User: The target is a biotin/lipoyl-binding protein from Shewanella: MAEQVEVKIPGSVWKVLVEVGDKVEAGDVLFILEVMKTEVPHEAPIAGEITKIFIGEGSIVDAQDPAIEIS

The starting nanobody, numbered sequentially along its chain, is: QVQLVESGGGLVQAGGSLRLSCAASGSYDLFIEGGWYRQAPGKQRELVATITSASRTNYADSVKGRFTISRDNAKNTVYLQMNSLKPEDTAVYYCRHDLWSDGRVYDYWGQGTQVTVSS

The two are predicted to dock like this:
Amino acid sequence: MAEQVEVKIPGSVWKVLVEVGDKVEAGDVLFILEVMKTEVPHEAPIAGEITKIFIGEGSIVDAQDPAIEIS
Amino acid sequence: QVQLVESGGGLVQAGGSLRLSCAASGSYDLFIEGGWYRQAPGKQRELVATITSASRTNYADSVKGRFTISRDNAKNTVYLQMNSLKPEDTAVYYCRHDLWSDGRVYDYWGQGTQVTVSS
């Protein structure tokens, strides 16, 4: 079943480290938010393939926004 | 503090191979991205290859198909396999790691290792 990785906290997307089709393992860093003076990595919760990316570098996002789908 | 130590450089004939290693020592929480850069005498430092935490790789056009970057998470080491070496690959090769610790991403550089390719 697909797993949707959600944004943890409001901020802007600094880096996206994956593309659709990439295979990841749990703990791999998928993207990094910038929140004020802090960088907040978002890690894969499970192993799988990246099937969708809803965010881009520079996007302004809110908590619980969908960011990345892993299948 | 983190230190990066390169090894594996040396003198090799054109067409030969070398494997560079970049070991990270010290304390950090997450590996974000690693890479190799090179600088030939009288030239600007240029990107050779990068690899992300999720193992996504990128290569300079001049090395595609000949060089392979890889990572061993257990040993905190990034490698560059260099095949079909050419005299124009002669340069000092530097590794770089972006590592996250305590809310910040820091970039670290090694001291460089000489690669010399003779014709």

Model: Every structure and effect on binding described here is a computed prediction, not a measurement.

User: What does L30M/S53R do to the nanobody?

Model: The predicted effect is strongly negative. In the starting design, L30 in CDR1 rests against the target's P41 and E43, while S53 in CDR2 touches the target's V29 and hydrogen-bonds to its backbone. The variant has no reliable binding pose. Arginine may be too long for the serine's place, but either substitution could be responsible.

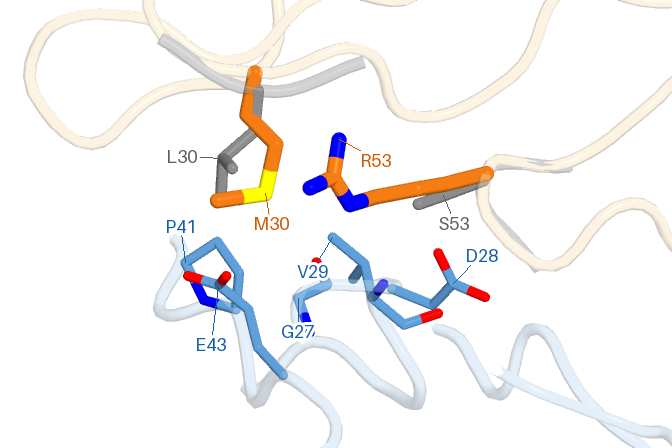
L30M/S53R is overlaid on the earlier pose near target V29, P41 and E43, with old side chains gray, new ones orange and target residues blue. These views use one predicted model apiece and draw its polar contacts as dashes; a bond that most other predictions lack is treated as absent in the text.

User: How about R104K in CDR3?

Model: It is predicted to diminish binding sharply. R104 forms a salt bridge with the target's E39, and with lysine the complex cannot be modelled with confidence. Both residues are positively charged, so arginine's reach and its several hydrogen-bond donors probably matter too.

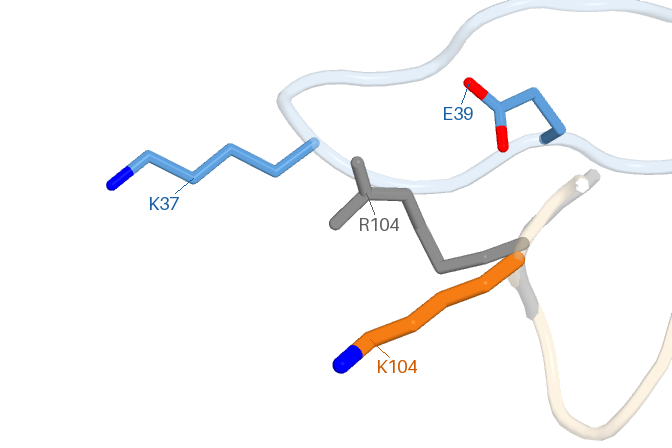
R104K is overlaid on the earlier pose beside target K37 and E39.

User: What happens with I32P?

Model: The predicted effect is negative and large. The binder's I32, in CDR1, makes hydrophobic contact with the target's V29 and I32. Proline leaves the pose uncertain, perhaps because it both shortens that side chain and constrains the loop's backbone.

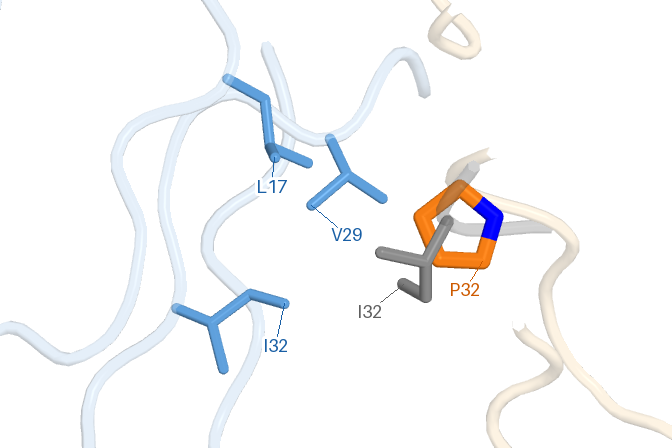
Binder I32P is overlaid on the earlier pose near target L17, V29 and I32.

User: And V105A?

Model: This is predicted to diminish binding greatly. V105 in CDR3 sits against the target's W14 and E39, and its backbone hydrogen-bonds to E39. No dependable pose emerges with alanine. It could offer the same backbone bond, so the likelier loss is the nonpolar surface of valine's two methyl groups.

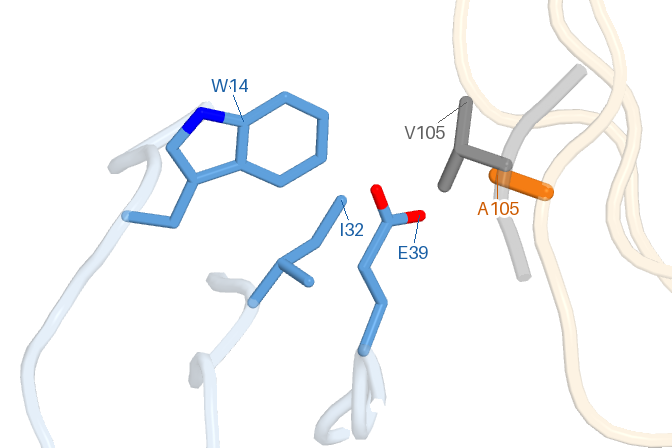
V105A is shown with target W14, I32 and E39.

User: What about A54Y/V105Y?

Model: The pair has a strongly negative predicted effect. A54 in CDR2 only grazes the target's L17, V18, K23, V24, D28 and V29, while V105 lies against W14 and E39. With two tyrosines, the binder finds no convincing placement. Either ring could crowd the interface, and this design cannot tell them apart.

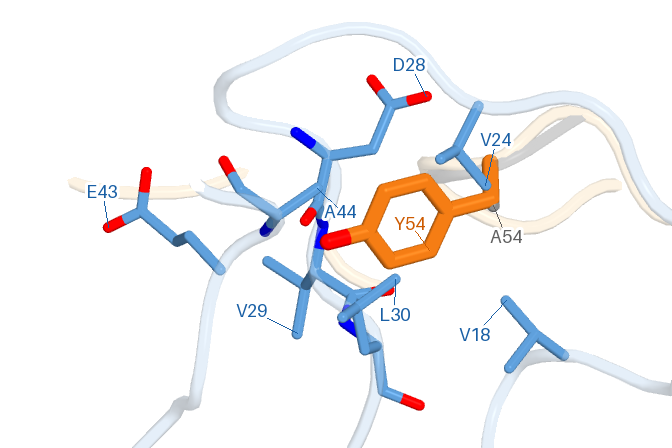
A54Y is overlaid on the earlier pose near target V18, V24, D28 and V29.

User: How does D98N fare?

Model: It is predicted to boost binding, and this design becomes the incumbent. D98 in CDR3 forms a salt bridge with the target's K15, whereas N98 has no consistent target contact. Elsewhere, the binder's A54 now settles against the target's D28. These contacts do not fully explain the gain. Burying a charge costs it favorable interactions with water, so a neutral amide may suit this spot better despite the lost bridge.

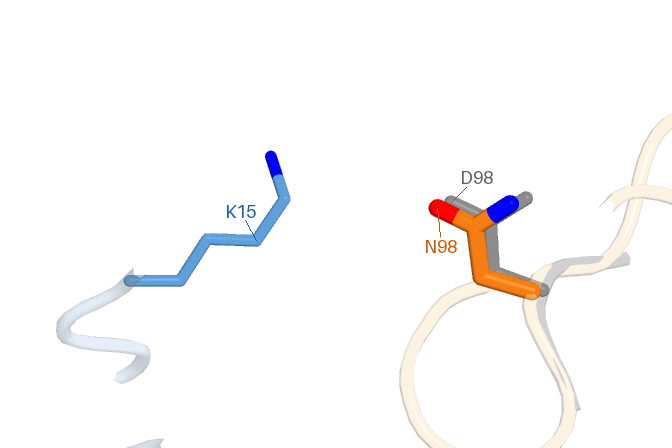
D98N is shown beside target K15.

User: With N98 carried forward, what does S53E/G103D do?

Model: It is predicted to diminish binding substantially. S53 bonds to the backbone of the target's V29, and G103 in CDR3 pairs backbone to backbone with the target's E39. The variant's pose is unreliable. Two new acids could be repelled by the target's nearby D28 and E39, though their separate effects are unknown.

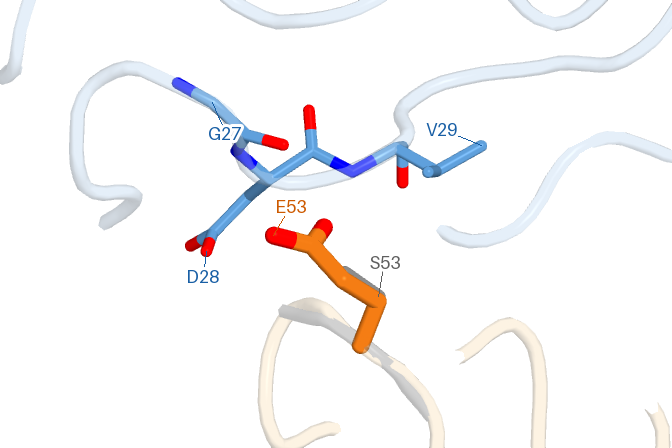
S53E is overlaid on the earlier pose near target G27, D28 and V29.

User: And F31D?

Model: Here the predicted effect is heavily negative. F31 in CDR1 only brushes the target's V29, yet aspartate leaves no trustworthy pose. So faint a contact does not account for this. The ring may instead support the shape of the binder's own loop.

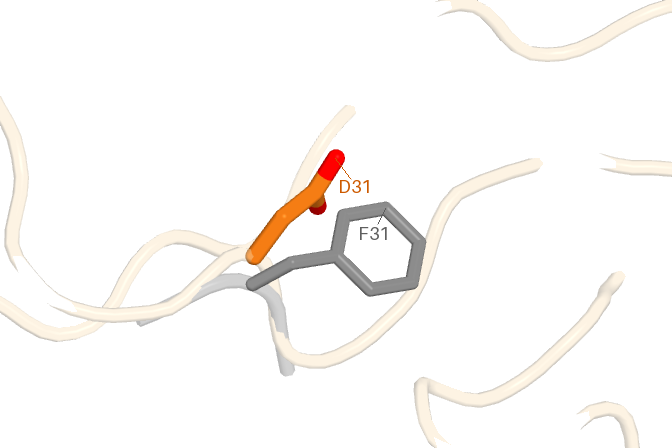
F31D is overlaid on the earlier pose, with no target residue close enough to draw.

User: What does L30G do?

Model: It is predicted to diminish binding by a wide margin. Glycine removes the side chain that meets the target's P41 and E43, and the pose becomes uncertain. This isolates the binder's position 30, where lost packing, a floppier loop or both could be the cause.

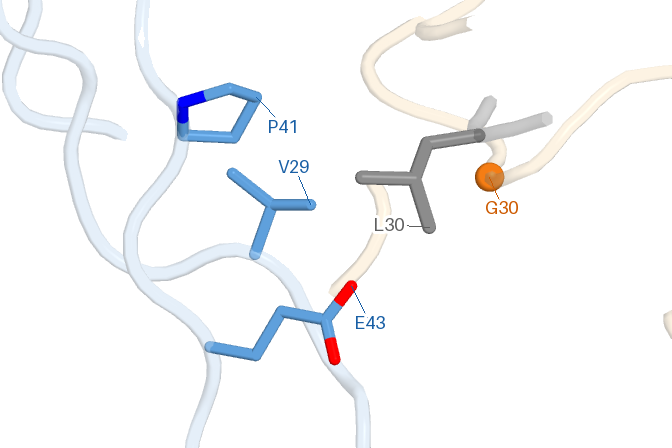
Binder L30G is shown with target V29, P41 and E43.

User: What about F31L?

Model: The predicted effect is strongly negative. Leucine replaces a ring that hardly reaches the target's V29, and no reliable complex results. Since leucine is also hydrophobic, phenylalanine's size or flat shape seems to matter.

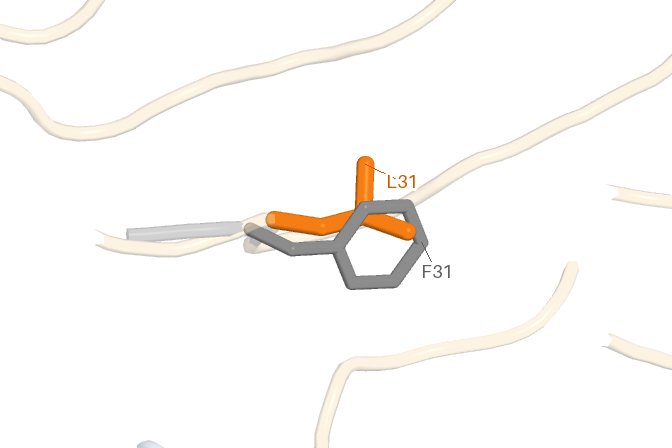
F31L is overlaid on the earlier pose, with no target residue within drawing range.

User: How does R56T/W100Y compare with the incumbent?

Model: It is predicted to diminish binding severely. R56 in CDR2 lies along the target's E19 and forms salt bridges with E19 and D22. W100 in CDR3 covers the target's P41 and hydrogen-bonds to the E39 backbone. The variant cannot be placed confidently. Threonine may fall short of the acids, and tyrosine holds its donor differently from tryptophan, but neither is tested alone.

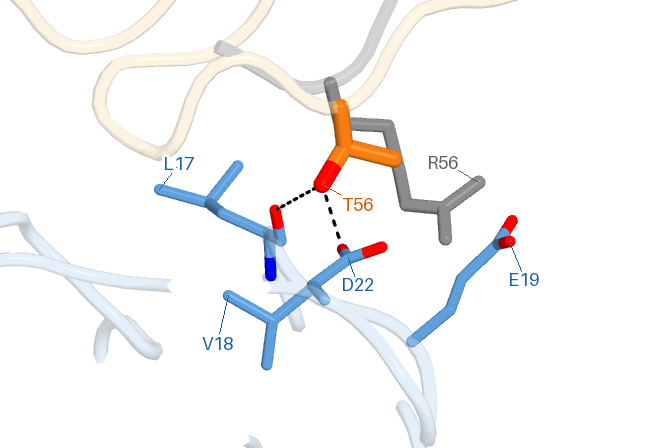
R56T is shown with target L17, V18, E19 and D22.

User: And L30F/V105I?

Model: A large negative effect is predicted. The binder's L30 meets the target's P41 and E43, and V105 meets W14 and E39. Both replacements stay hydrophobic but add bulk, and the pose is no longer dependable. At least one site may have little room to spare.

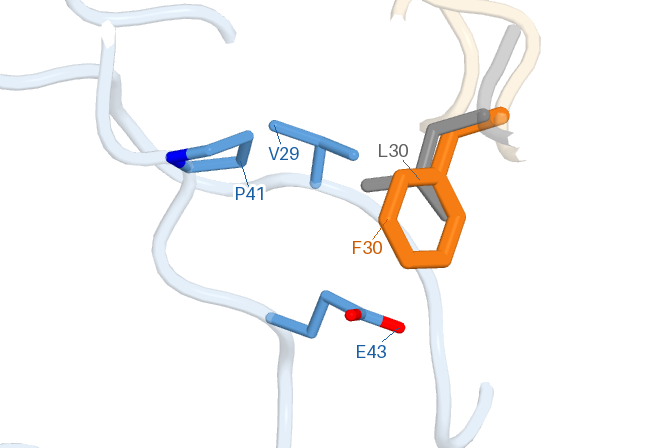
Binder L30F is overlaid on the earlier pose near target V29, P41 and E43.

User: What happens with W100P/G103N?

Model: The pair is predicted to diminish binding drastically. Both original residues hydrogen-bond to the backbone of the target's E39, and W100 also covers P41. The variant has no credible pose. Proline lacks an NH to donate and asparagine may disturb the turn, so either could unsettle CDR3.

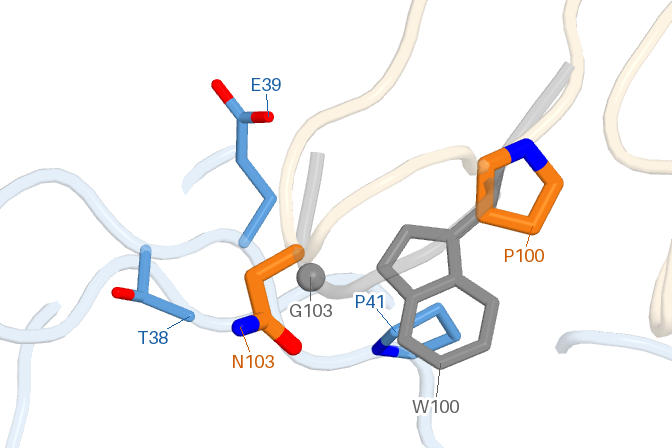
W100P/G103N is shown with target T38, E39 and P41.

User: What about R56H/G103A?

Model: The predicted effect is positive, so this is the new incumbent, with N98 retained. H56 gives up arginine's salt bridges but lies against the target's E19 and D22 and hydrogen-bonds to D22. A103 keeps the backbone pairing with E39 and adds contact with the target's T38, presumably through its methyl group. The binder's I32 also gains contact with the target's L17. A snugger fit may explain the gain, though neither substitution can be credited alone.

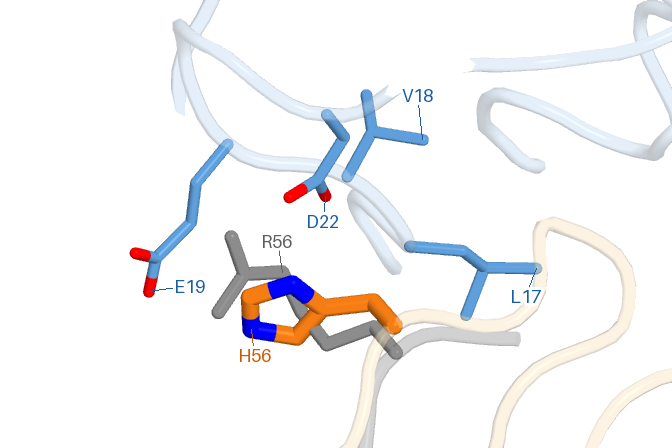
R56H is shown beside target L17, V18, E19 and D22.

User: On that background, what does F31Y do?

Model: It is predicted to diminish binding markedly. Y31 skims the target's V29 just as F31 does, so the contacts offer no explanation. With aspartate, leucine and tyrosine all disfavored, the binder may need an unmodified, nonpolar ring here to organize CDR1.

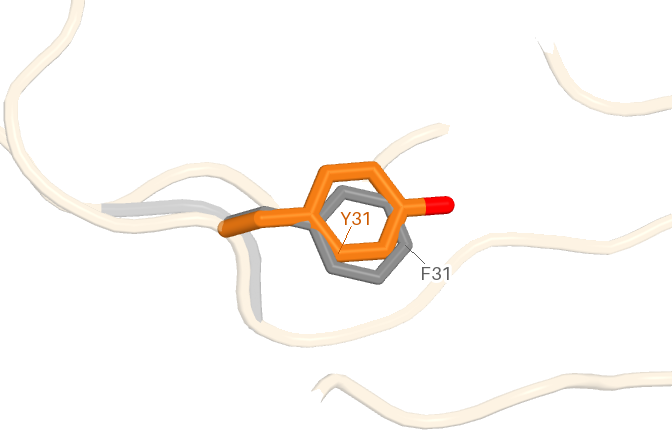
F31Y is shown with no target residue near enough to draw.

User: And T52I?

Model: Its predicted effect is very negative. T52 in CDR2 touches the target's L17 and hydrogen-bonds to its backbone. With isoleucine, the pose is in doubt. The new side chain is similarly branched but larger and has no hydroxyl, suggesting a lost hydrogen bond, crowding or both.

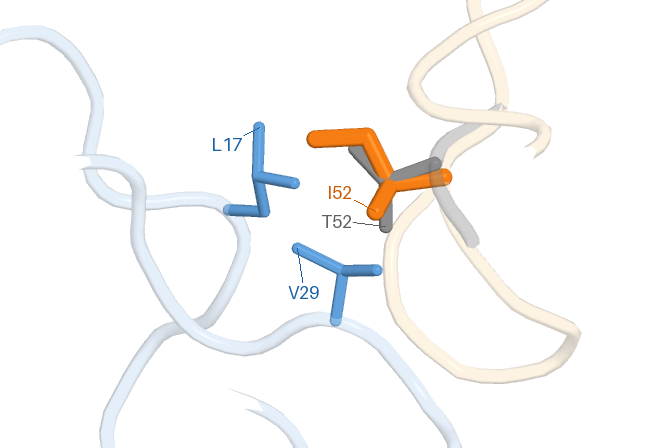
T52I is overlaid on the earlier pose near target L17 and V29.

User: How does W100L fare?

Model: It is predicted to diminish binding considerably. L100 still reaches the target's P41, but the hydrogen bond to the E39 backbone disappears, and the binder's I32 loses contact with the target's V29. Tryptophan probably serves twice here, supplying both a broad surface and a ring NH.

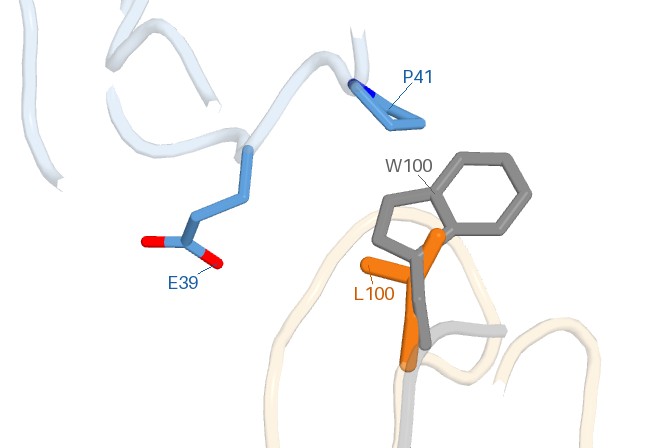
W100L is shown with target E39 and P41.

User: What does S53N do?

Model: This substitution is predicted to boost binding, and the design replaces the incumbent. N53 keeps serine's contact with the target's V29 and the hydrogen bond to its backbone. The binder's L30 now touches V29 and its E33 lies against the target's K15, while its I32 loses contact with L17 and V29. The amide may preserve the polar anchor while letting CDR1 settle differently, although the contacts alone do not show why that trade is favorable.

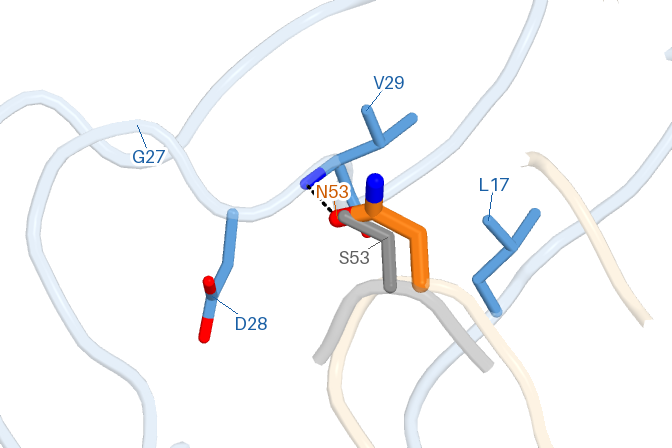
S53N is shown with target L17, G27, D28 and V29.

User: Which design is best overall?

Model: The one carrying S53N/R56H/D98N/G103A. It has a confidently modelled interface and is predicted to bind far better than the starting nanobody.

Its sequence is: QVQLVESGGGLVQAGGSLRLSCAASGSYDLFIEGGWYRQAPGKQRELVATITNASHTNYADSVKGRFTISRDNAKNTVYLQMNSLKPEDTAVYYCRHNLWSDARVYDYWGQGTQVTVSS

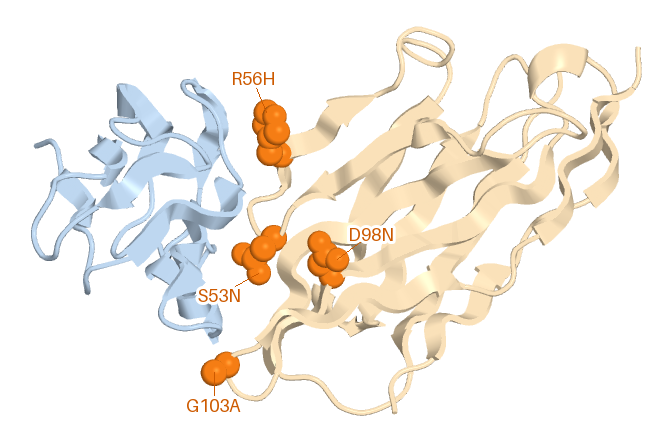
The final complex shows the target in pale blue, the binder in pale orange and the side chains that differ from the start as orange spheres.

User: What does this target want from a binder?

Model: The predictions favor hydrogen bonds to the target's backbone, surrounded by closely fitted side chains. In CDR2, that means compact polar residues: T52 bonding to L17 and N53 to V29. Beside them, A54 rests on the target's D28 and H56 meets E19 and D22.

CDR3 centers on the target's E39. W100 and A103 bond to its backbone while touching P41 and T38 respectively, R104 forms a salt bridge with it and bonds to the K37 backbone, and V105 fits against it and W14. Neutral asparagine is favored over aspartate at the binder's position 98.

In CDR1, the predictions favor hydrophobic L30 against the target's V29 and P41, and I32 against the target's I32, with E33 forming a salt bridge to K15. F31 is worth keeping despite its scant contact.

They argue against trimming L30 or V105, putting proline at 32, removing the hydrogen-bond donors of T52 or W100, and assuming that similar residues can stand in for F31 or R104. Extra bulk at 30, 54 or 105 and new charges at 53 or 103 also look risky, though that evidence comes only from paired substitutions.